Designing a minibinder against a Bacteroidales DNA-deoxyinosine glycosylase

The target is a DNA-deoxyinosine glycosylase from Bacteroidales, or possibly one domain of it. The binding site is part of a helix and the nearby loops, where hydrophobic side chains lie among exposed backbone groups and charged residues. All structures and binding outcomes here are computed predictions, not measured results.

Target sequence: MASVHKQSFPPIEDGHLEILILGSLPGDESIRRGQYYAHPRNRFWPLMAKLLGKPLPDDYAERTEMLLSAHIGLWDVAHSAIRKGSADIQICDEEPNDIRSLIERNPRLHTIAFNGKKAEAMFRKHFPEILAIRCLLMPSTSPANAGKTLDLLVKDWNRIFSL

Starting binder sequence: NKILELLEMLIYALEKLEKKNKKYKKDVKELIKIIKEVIKSAKKGDYKKIEKLLRRILRIGKRVRDKDVFNIIFLLRRAIYKILDIAAKQ

This is the structural model for those sequences.
């Protein structure tokens, strides 16, 4: 069993977020490319483009700008952790990112959406004091979540825009 | 008015915390004063004043590490942004 110490990326944010999307920890392909949700079969980017009614940009910088233009930010709950492979269930010994500070830097932020159950569990474990912000558990965009088609993901994830 | 009712409830919560939280007592007192002025300014339609008051609330939030104060400030900033957003539509 190969265990690897992994570290998350800086957040995608600009001080004007309304929605923050949190994963647990970046997958191996994302780490290799230095890009959020870089695995070719991860539905995250096609999902975001569809939710926002935009064509999916090929360029990563244009993808991140698409999110920021909609006041959507990205981060992961874990700053660092030990992972066996890319599956969220195999993450342990995590140290969290300073999400409280991100919430403070983004005064219009009103909703956190968790990309998968592990992200939510980690958030609740490490930030039990953060109670008043709206939190939504979303089905994982990972290809490992084979039971959710893109259209089903759109239906569930559209709730991030409903208050 | 549900927003003003929420603000009154936040004052009540802060008054209870003032008695309990000696470390941040001055900050809690200041928040109570600010919320009362937000209510007064909202009734007068003085939204420019409310924006200034919001900035003071956020500064207090950066230095106070109490979890109850954090959540009250979060609810407070949400209420104030709702006031300002309603005003912007008019």
């Amino acid at each position: 069993m190969a265990s690897v110490h992994k570290q998350s990326f800086p957040p995608i944010e600009d001080g004007h977020l309304e929605i923050l999307i949190l994963g647990s920890l970046p997958g191996d392909e994302s780490i290799r490319r230095g890009q959020y949700y870089a695995h070719p079969r991860n539905r995250f980017w096609p999902l975001m483009a569809k939710l926002l009614g935009k064509p999916l940009p090929d360029d990563y910088a244009e993808r991140t700008e698409m999110l920021l233009s909609a006041h959507i930010g990205l981060w992961d709950v874990a700053h660092s952790a030990i992972r066996k492979g890319s599956a969220d269930i195999q993450i342990c010994d995590e140290e969290p990112n300073d999400i409280r500070s991100l919430i403070e830097r983004n005064p219009r932020l009103h909703t956190i959406a968790f990309n998968g159950k592990k992200a939510e569990a980690m958030f609740r474990k490490h930030f039990p004091e953060i109670l008043a912000i709206r939190c939504l558990l979303m089905p994982s965009t990972s290809p490992a979540n084979a039971g959710k088609t893109l259209d089903l993901l759109v239906k569930d994830w559209n709730r991030i825009f409903s208050l | 008015n549900k927003i003003l009712e929420l603000l009154e409830m936040l004052i009540y919560a802060l008054e209870k915390l003032e008695k309990k939280n000696k470390k941040y007592k001055k900050d809690v007192k200041e928040l109570i004063k600010i919320i009362k002025e937000v209510i007064k300014s909202a009734k007068k339609g003085d939204y420019k004043k409310i924006e200034k008051l919001l900035r003071r609330i956020l500064r207090i939030g950066k230095r106070v590490r109490d979890k109850d104060v954090f959540n009250i400030i979060f609810l407070l900033r949400r209420a104030i942004y709702k006031i300002l957003d309603i005003a912007a539509k008019q």

The binder has 90 residues, so every residue numbered 100 or above belongs to the target. Most starting contacts come from the binder's helix 4, along a face running from Lys67 to Asp85, with others from helix 3 and the connecting loop. Each variant is built from and compared with the working design, meaning the best so far, which at first is the starting sequence.

1. The first variant combines K62R, F70N and R77L. Binder Lys62, in helix 3, has no lasting target contact. In helix 4, Phe70 rests against target Arg100 and Ile130, while Arg77 lies against Ile103 and Pro107 and hydrogen-bonds to the backbone of Ile103, Asn106, Pro107 and Leu109. The variant ranks lower, and no reliable bound pose emerges. A leucine side chain cannot make those hydrogen bonds, and asparagine offers little hydrophobic surface, so either loss could be responsible.

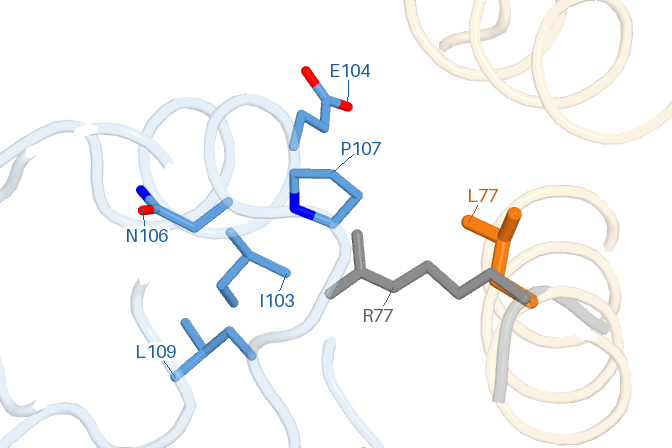
R77L is overlaid on the earlier design's pose near target Ile103, Asn106, Pro107 and Leu109, with the old side chain gray, the new one orange and target residues blue. Dashes in these pictures mark polar contacts in a single prediction; the discussion ignores those that don't recur across predictions.

2. F74I and L76A both fall in helix 4. Phe74 contacts target Ile103, Ala132 and Ile133, whereas Leu76 has no consistent partner on the target. The pair is strongly favored by the calculation and enters the working design. Ile74 touches the same residues as the ring it replaces, and binder Phe70 now reaches Ile103. A smaller aliphatic side chain may let the helix settle better against this patch, although an indirect contribution from Ala76 cannot be excluded.

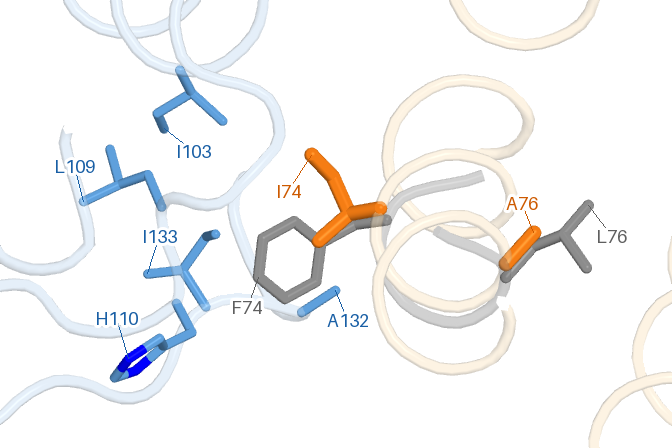
F74I and L76A are shown with target Ile103, Ala132 and Ile133.

3. L58V shortens a helix 3 residue that leans on target Pro107, and R77H replaces the arginine bonded to the backbone around that proline. This variant ranks far lower and cannot be placed with confidence. Histidine can donate hydrogen bonds, but it is probably too short to stand in for arginine. Valine may also fall short of the proline.

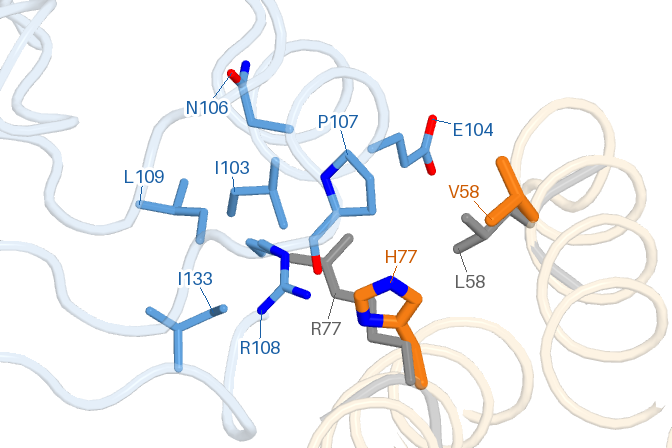
R77H and L58V are overlaid on the earlier pose beside target Ile103, Asn106, Pro107 and Leu109.

4. Next come G61N and F70D. Gly61, in helix 3, only grazes target Glu104, while Phe70 in the working design lies against Arg100, Ile103, Glu104 and Ile130. The calculation strongly disfavors the pair and gives no dependable pose. Aspartate would put a negative charge beside two isoleucines and a glutamate, a likely penalty, and asparagine may crowd the space that glycine leaves open.

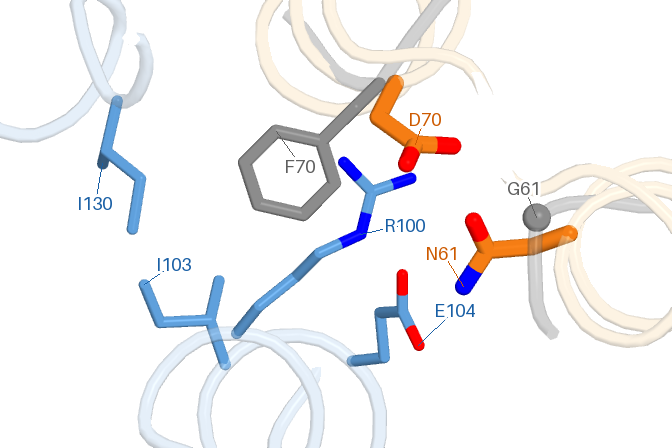
F70D and G61N are superimposed on the earlier pose with target Arg100, Ile103, Glu104 and Ile130.

5. Y12K, V28I and R55E alter helices 1, 2 and 3, respectively, at positions with no persistent target contact. The variant ranks higher, and all three substitutions are carried forward. The new residues make no steady contact either, so the interface does not explain the gain. An effect on the binder's own packing or charge balance is possible.

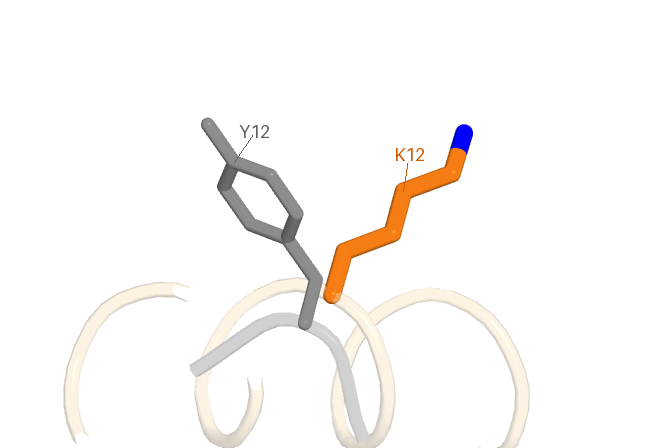
Y12K is shown with no target residue near enough to be drawn.

6. F70Q and R77I replace the ring that sits against target Arg100 and Ile130 and the arginine that bonds to the Pro107 loop. Together they are heavily disfavored by the calculation, leaving the binding mode uncertain. The chemistry seems reversed at both sites: a polar amide faces largely nonpolar surface, and a hydrocarbon faces backbone groups that need hydrogen-bond partners.

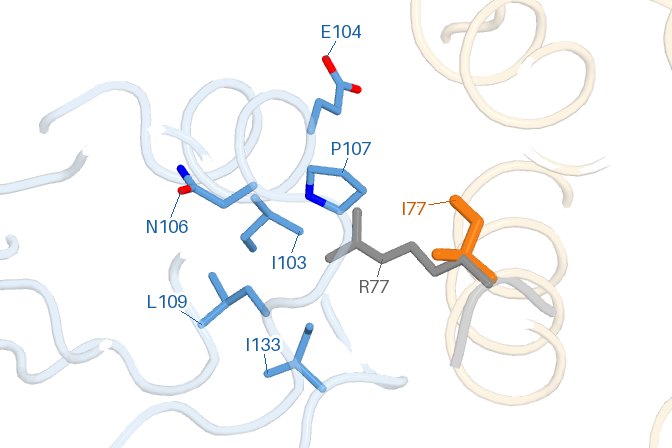
R77I is placed on the earlier pose near target Ile103, Asn106, Pro107 and Leu109.

7. This variant carries R65K, F70W and R77W. Arg65, in the binder's loop, forms a salt bridge with target Glu104 but also lies near the like-charged Arg100. Phe70 touches both of those residues, and Arg77 holds the neighboring backbone. The result ranks far lower, with no trustworthy pose. Two tryptophans may be too bulky here, and an indole's single NH is a poor replacement for arginine's several donors.

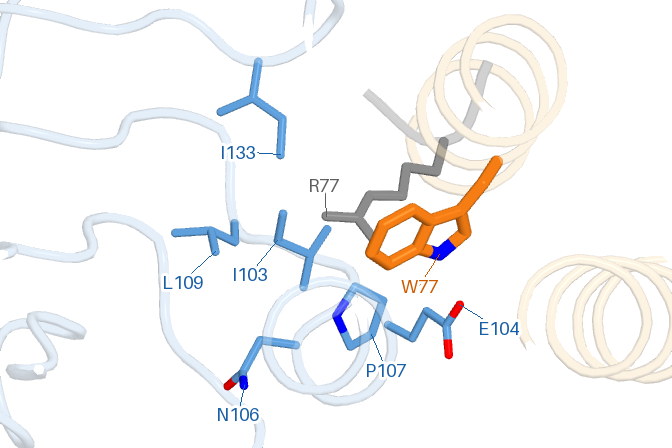
R77W is shown with target Ile103, Asn106, Pro107 and Leu109.

8. N71E and I74F change neighboring turns of helix 4. Asn71 hydrogen-bonds to the backbone of target Glu129, Leu131 and Ala132, and Ile74 sits against Ala132 and Ile133. The calculation strongly disfavors this combination and finds no convincing placement. A charged glutamate side chain cannot donate hydrogen bonds as asparagine does, and it may be repelled by Glu129. Restoring phenylalanine could also undo the gain of variant 2.

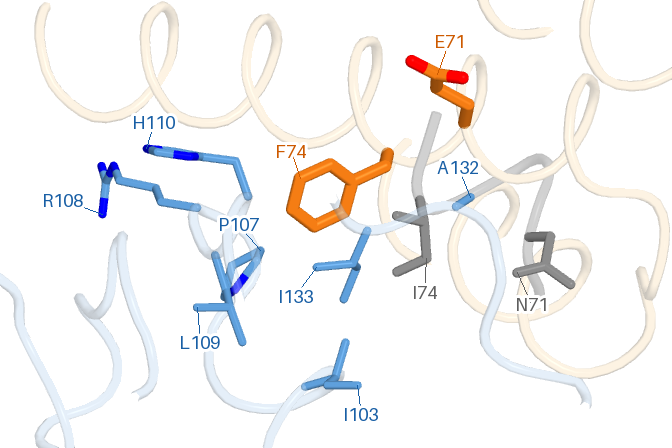
I74F and N71E appear with target Ile103, His110, Ala132 and Ile133.

9. G61H, R65N and F70Y all lie near target Glu104, which Gly61 brushes, Arg65 pairs with by charge, and Phe70 contacts along with Arg100, Ile103 and Ile130. The variant ranks far below the working design, and its pose is unresolved. Tyrosine adds only a hydroxyl, but burying one without a partner can be costly. Crowding by histidine or loss of the salt bridge could matter too.

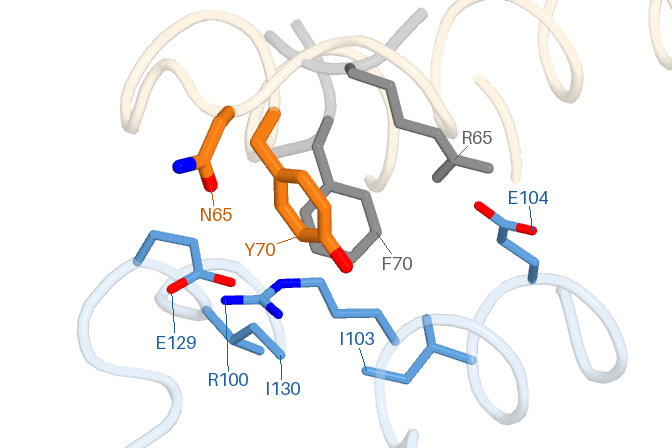
F70Y and R65N are shown among target Arg100, Ile103, Glu104 and Ile130.

10. R65E reverses the charge next to target Arg100 and Glu104, and I74V trims the side chain touching Ala132 and Ile133. The pair ranks much lower. In the model, Glu65 makes a backbone hydrogen bond to Arg100, Val74 keeps its partners, and binder Arg78 gains a hydrogen bond to the backbone of Ala132. However, Phe70 loses Ile130, and Arg77 loses its bond to Leu109. Repulsion from Glu104 or poorer filling by valine may shift the binder, a reminder that new hydrogen bonds need not mean a better interface.

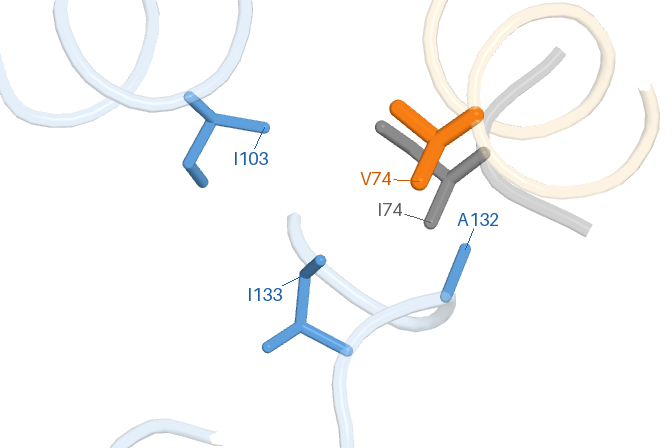
I74V is shown beside target Ile103, Ala132 and Ile133.

11. R65K and I74L change the same positions: the arginine near target Arg100 and Glu104, and the isoleucine against Ala132 and Ile133. This variant is favored by the calculation and becomes the working design. Leu74 retains both contacts. Lys65 only skims Arg100, with neither the close like-charge approach nor the salt bridge, and Phe70 no longer touches Ile103. Reduced repulsion or a better fit of leucine could explain the gain, but the two cannot be separated.

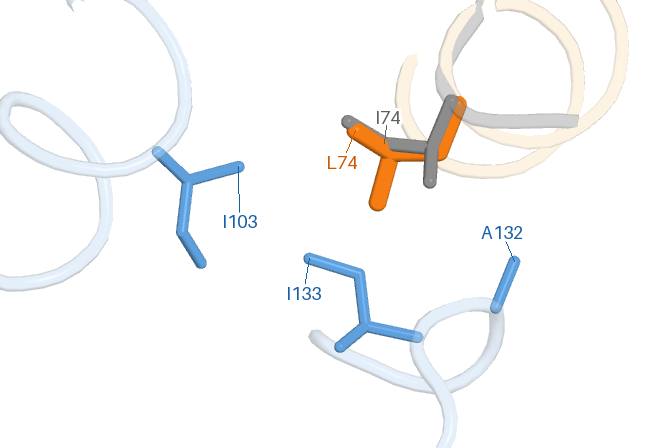
I74L is shown beside target Ile103, Ala132 and Ile133.

12. G61R and Y81W enlarge residues on opposite sides of the interface. Gly61 lightly touches target Arg100 and Glu104, while Tyr81, in helix 4, lies over Pro107 and Arg108. The variant is strongly disfavored by the calculation and has no well-defined pose. Arginine at 61 would bring bulk and positive charge toward Arg100, and tryptophan may not fit where tyrosine does.

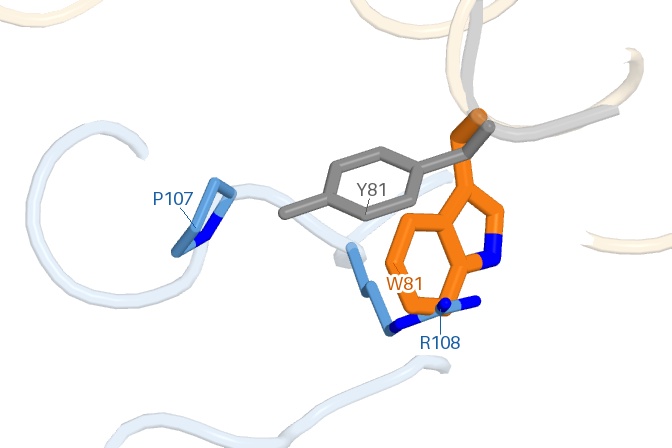
Y81W is overlaid on the earlier pose next to target Pro107 and Arg108.

13. F70N, L74F and R77L run along one face of helix 4. Phe70 now contacts target Arg100, Glu104 and Ile130, Leu74 meets Ala132 and Ile133, and Arg77 bonds to the Pro107 loop. The three together rank far lower, without a reliable pose. As in variant 1, lost packing and hydrogen bonds are likely causes, and the larger ring at 74 may add to the cost.

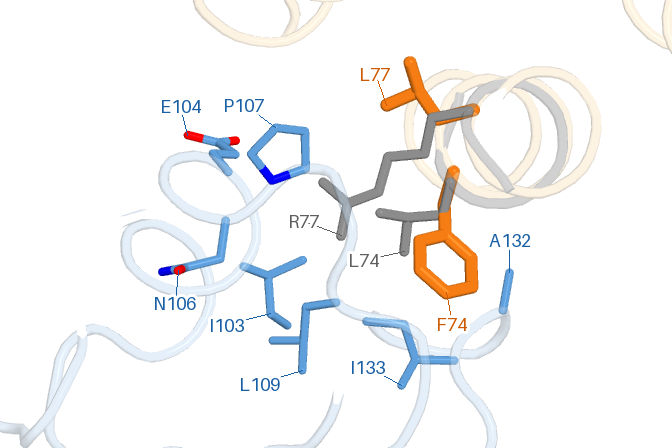
R77L and L74F are superimposed on the earlier pose with target Ile103, Pro107, Ala132 and Ile133.

14. Here the substitutions are F70Q, R77F and D85E. Phe70 covers target Ile130 and Arg100, Arg77 engages the backbone around Pro107, and Asp85, late in helix 4, forms a salt bridge with Arg108. The calculation disfavors the set by a wide margin and cannot settle on a pose. Since glutamate preserves the charge at 85, the other two changes are the likelier causes, though none is tested alone.

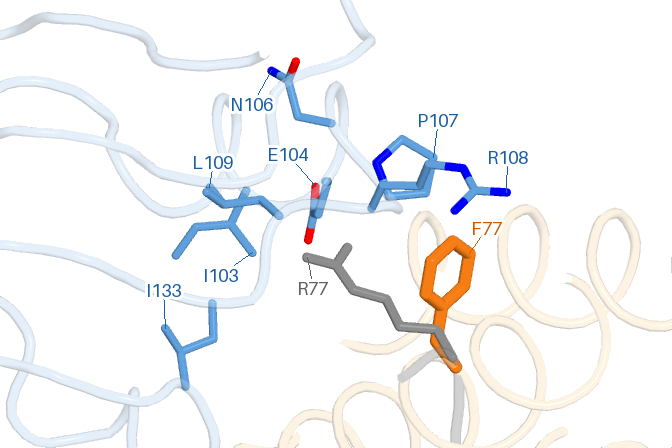
R77F is placed on the earlier pose near target Ile103, Asn106, Pro107 and Leu109.

15. G61Y, K65M and F70D surround target Arg100, which Gly61 and Lys65 scarcely touch and Phe70 rests against. This variant ranks much lower, and no bound arrangement is predicted with confidence. Aspartate might attract Arg100, but it would also sit near Glu104 and give up the ring's packing on Ile130. Tyrosine at 61 may simply lack room.

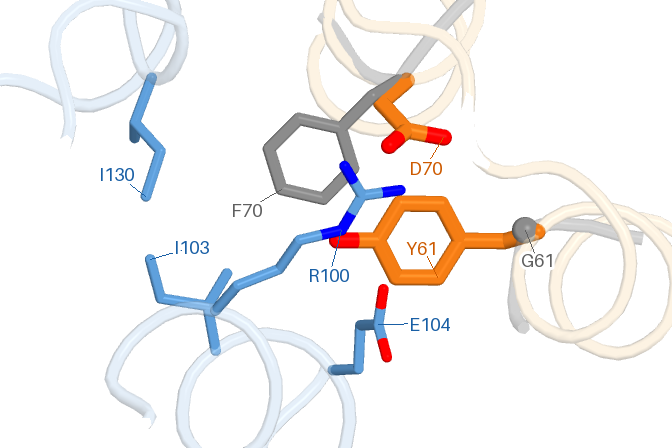
G61Y and F70D are overlaid on the earlier pose with target Arg100, Ile103, Glu104 and Ile130.

16. N71V replaces the amide bonded to the backbone of target Glu129, Leu131 and Ala132, and Y81A replaces the ring over Pro107 and Arg108. The pair is strongly disfavored by the calculation, with no dependable pose. Valine has no side-chain hydrogen-bonding groups and alanine covers little surface, so the binder probably loses contact with both target loops.

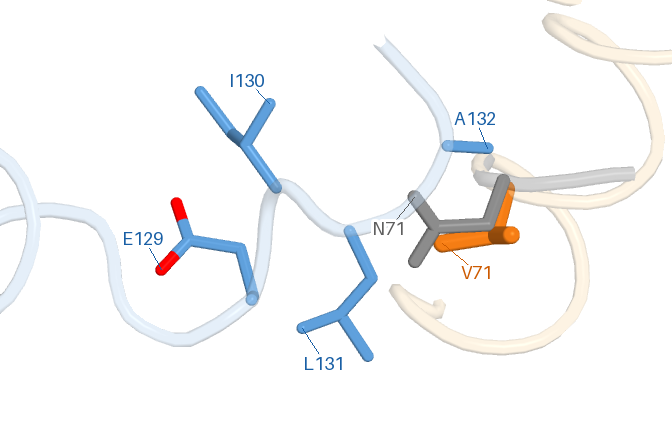
N71V is superimposed on the earlier pose beside target Glu129, Ile130, Leu131 and Ala132.

The best design overall is variant 11, which differs from the start by Y12K, V28I, R55E, R65K, F74L and L76A. It ranks far higher than the starting design, and its interface is predicted with confidence.

Final binder sequence: NKILELLEMLIKALEKLEKKNKKYKKDIKELIKIIKEVIKSAKKGDYKKIEKLLERILRIGKRVKDKDVFNIILLARRAIYKILDIAAKQ

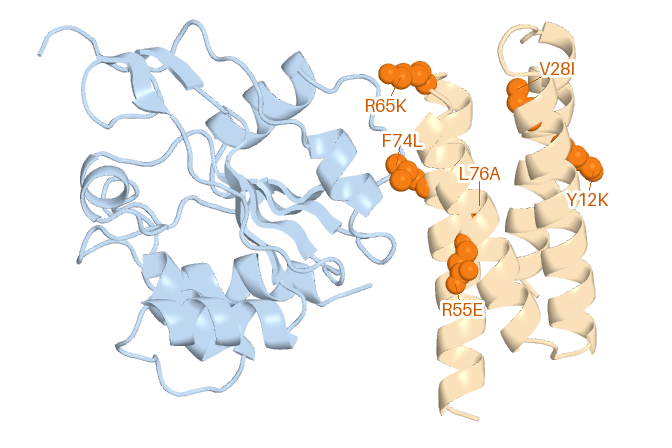
The final complex is shown with the target pale blue, the binder pale orange and the side chains that differ from the start as orange spheres.

Against this target, the predictions favor a helix that combines hydrogen bonds to exposed loop backbone with well-fitted hydrophobic packing. On the binder, that means a long, donor-rich arginine at 77 for the target's Pro107 loop and a short amide, asparagine, at 71 for the loop from Glu129 to Ala132. Phenylalanine at 70 covers Arg100 and Ile130, and a medium aliphatic residue at 74, leucine or isoleucine, meets Ala132 and Ile133. Tyr81 and Asp85 add packing and a salt bridge at target Arg108, while Leu58 rests on Pro107. Near Arg100 and Glu104, the preferred design has glycine at 61 and lysine at 65.

The predictions argue against replacing Phe70, Asn71, Arg77 or Tyr81, adding a sizable side chain at 61, placing an acid at 65, or using valine or phenylalanine at 74. Every variant changes several residues at once, so these preferences are inferences, with the most repeated support for keeping Phe70 and Arg77.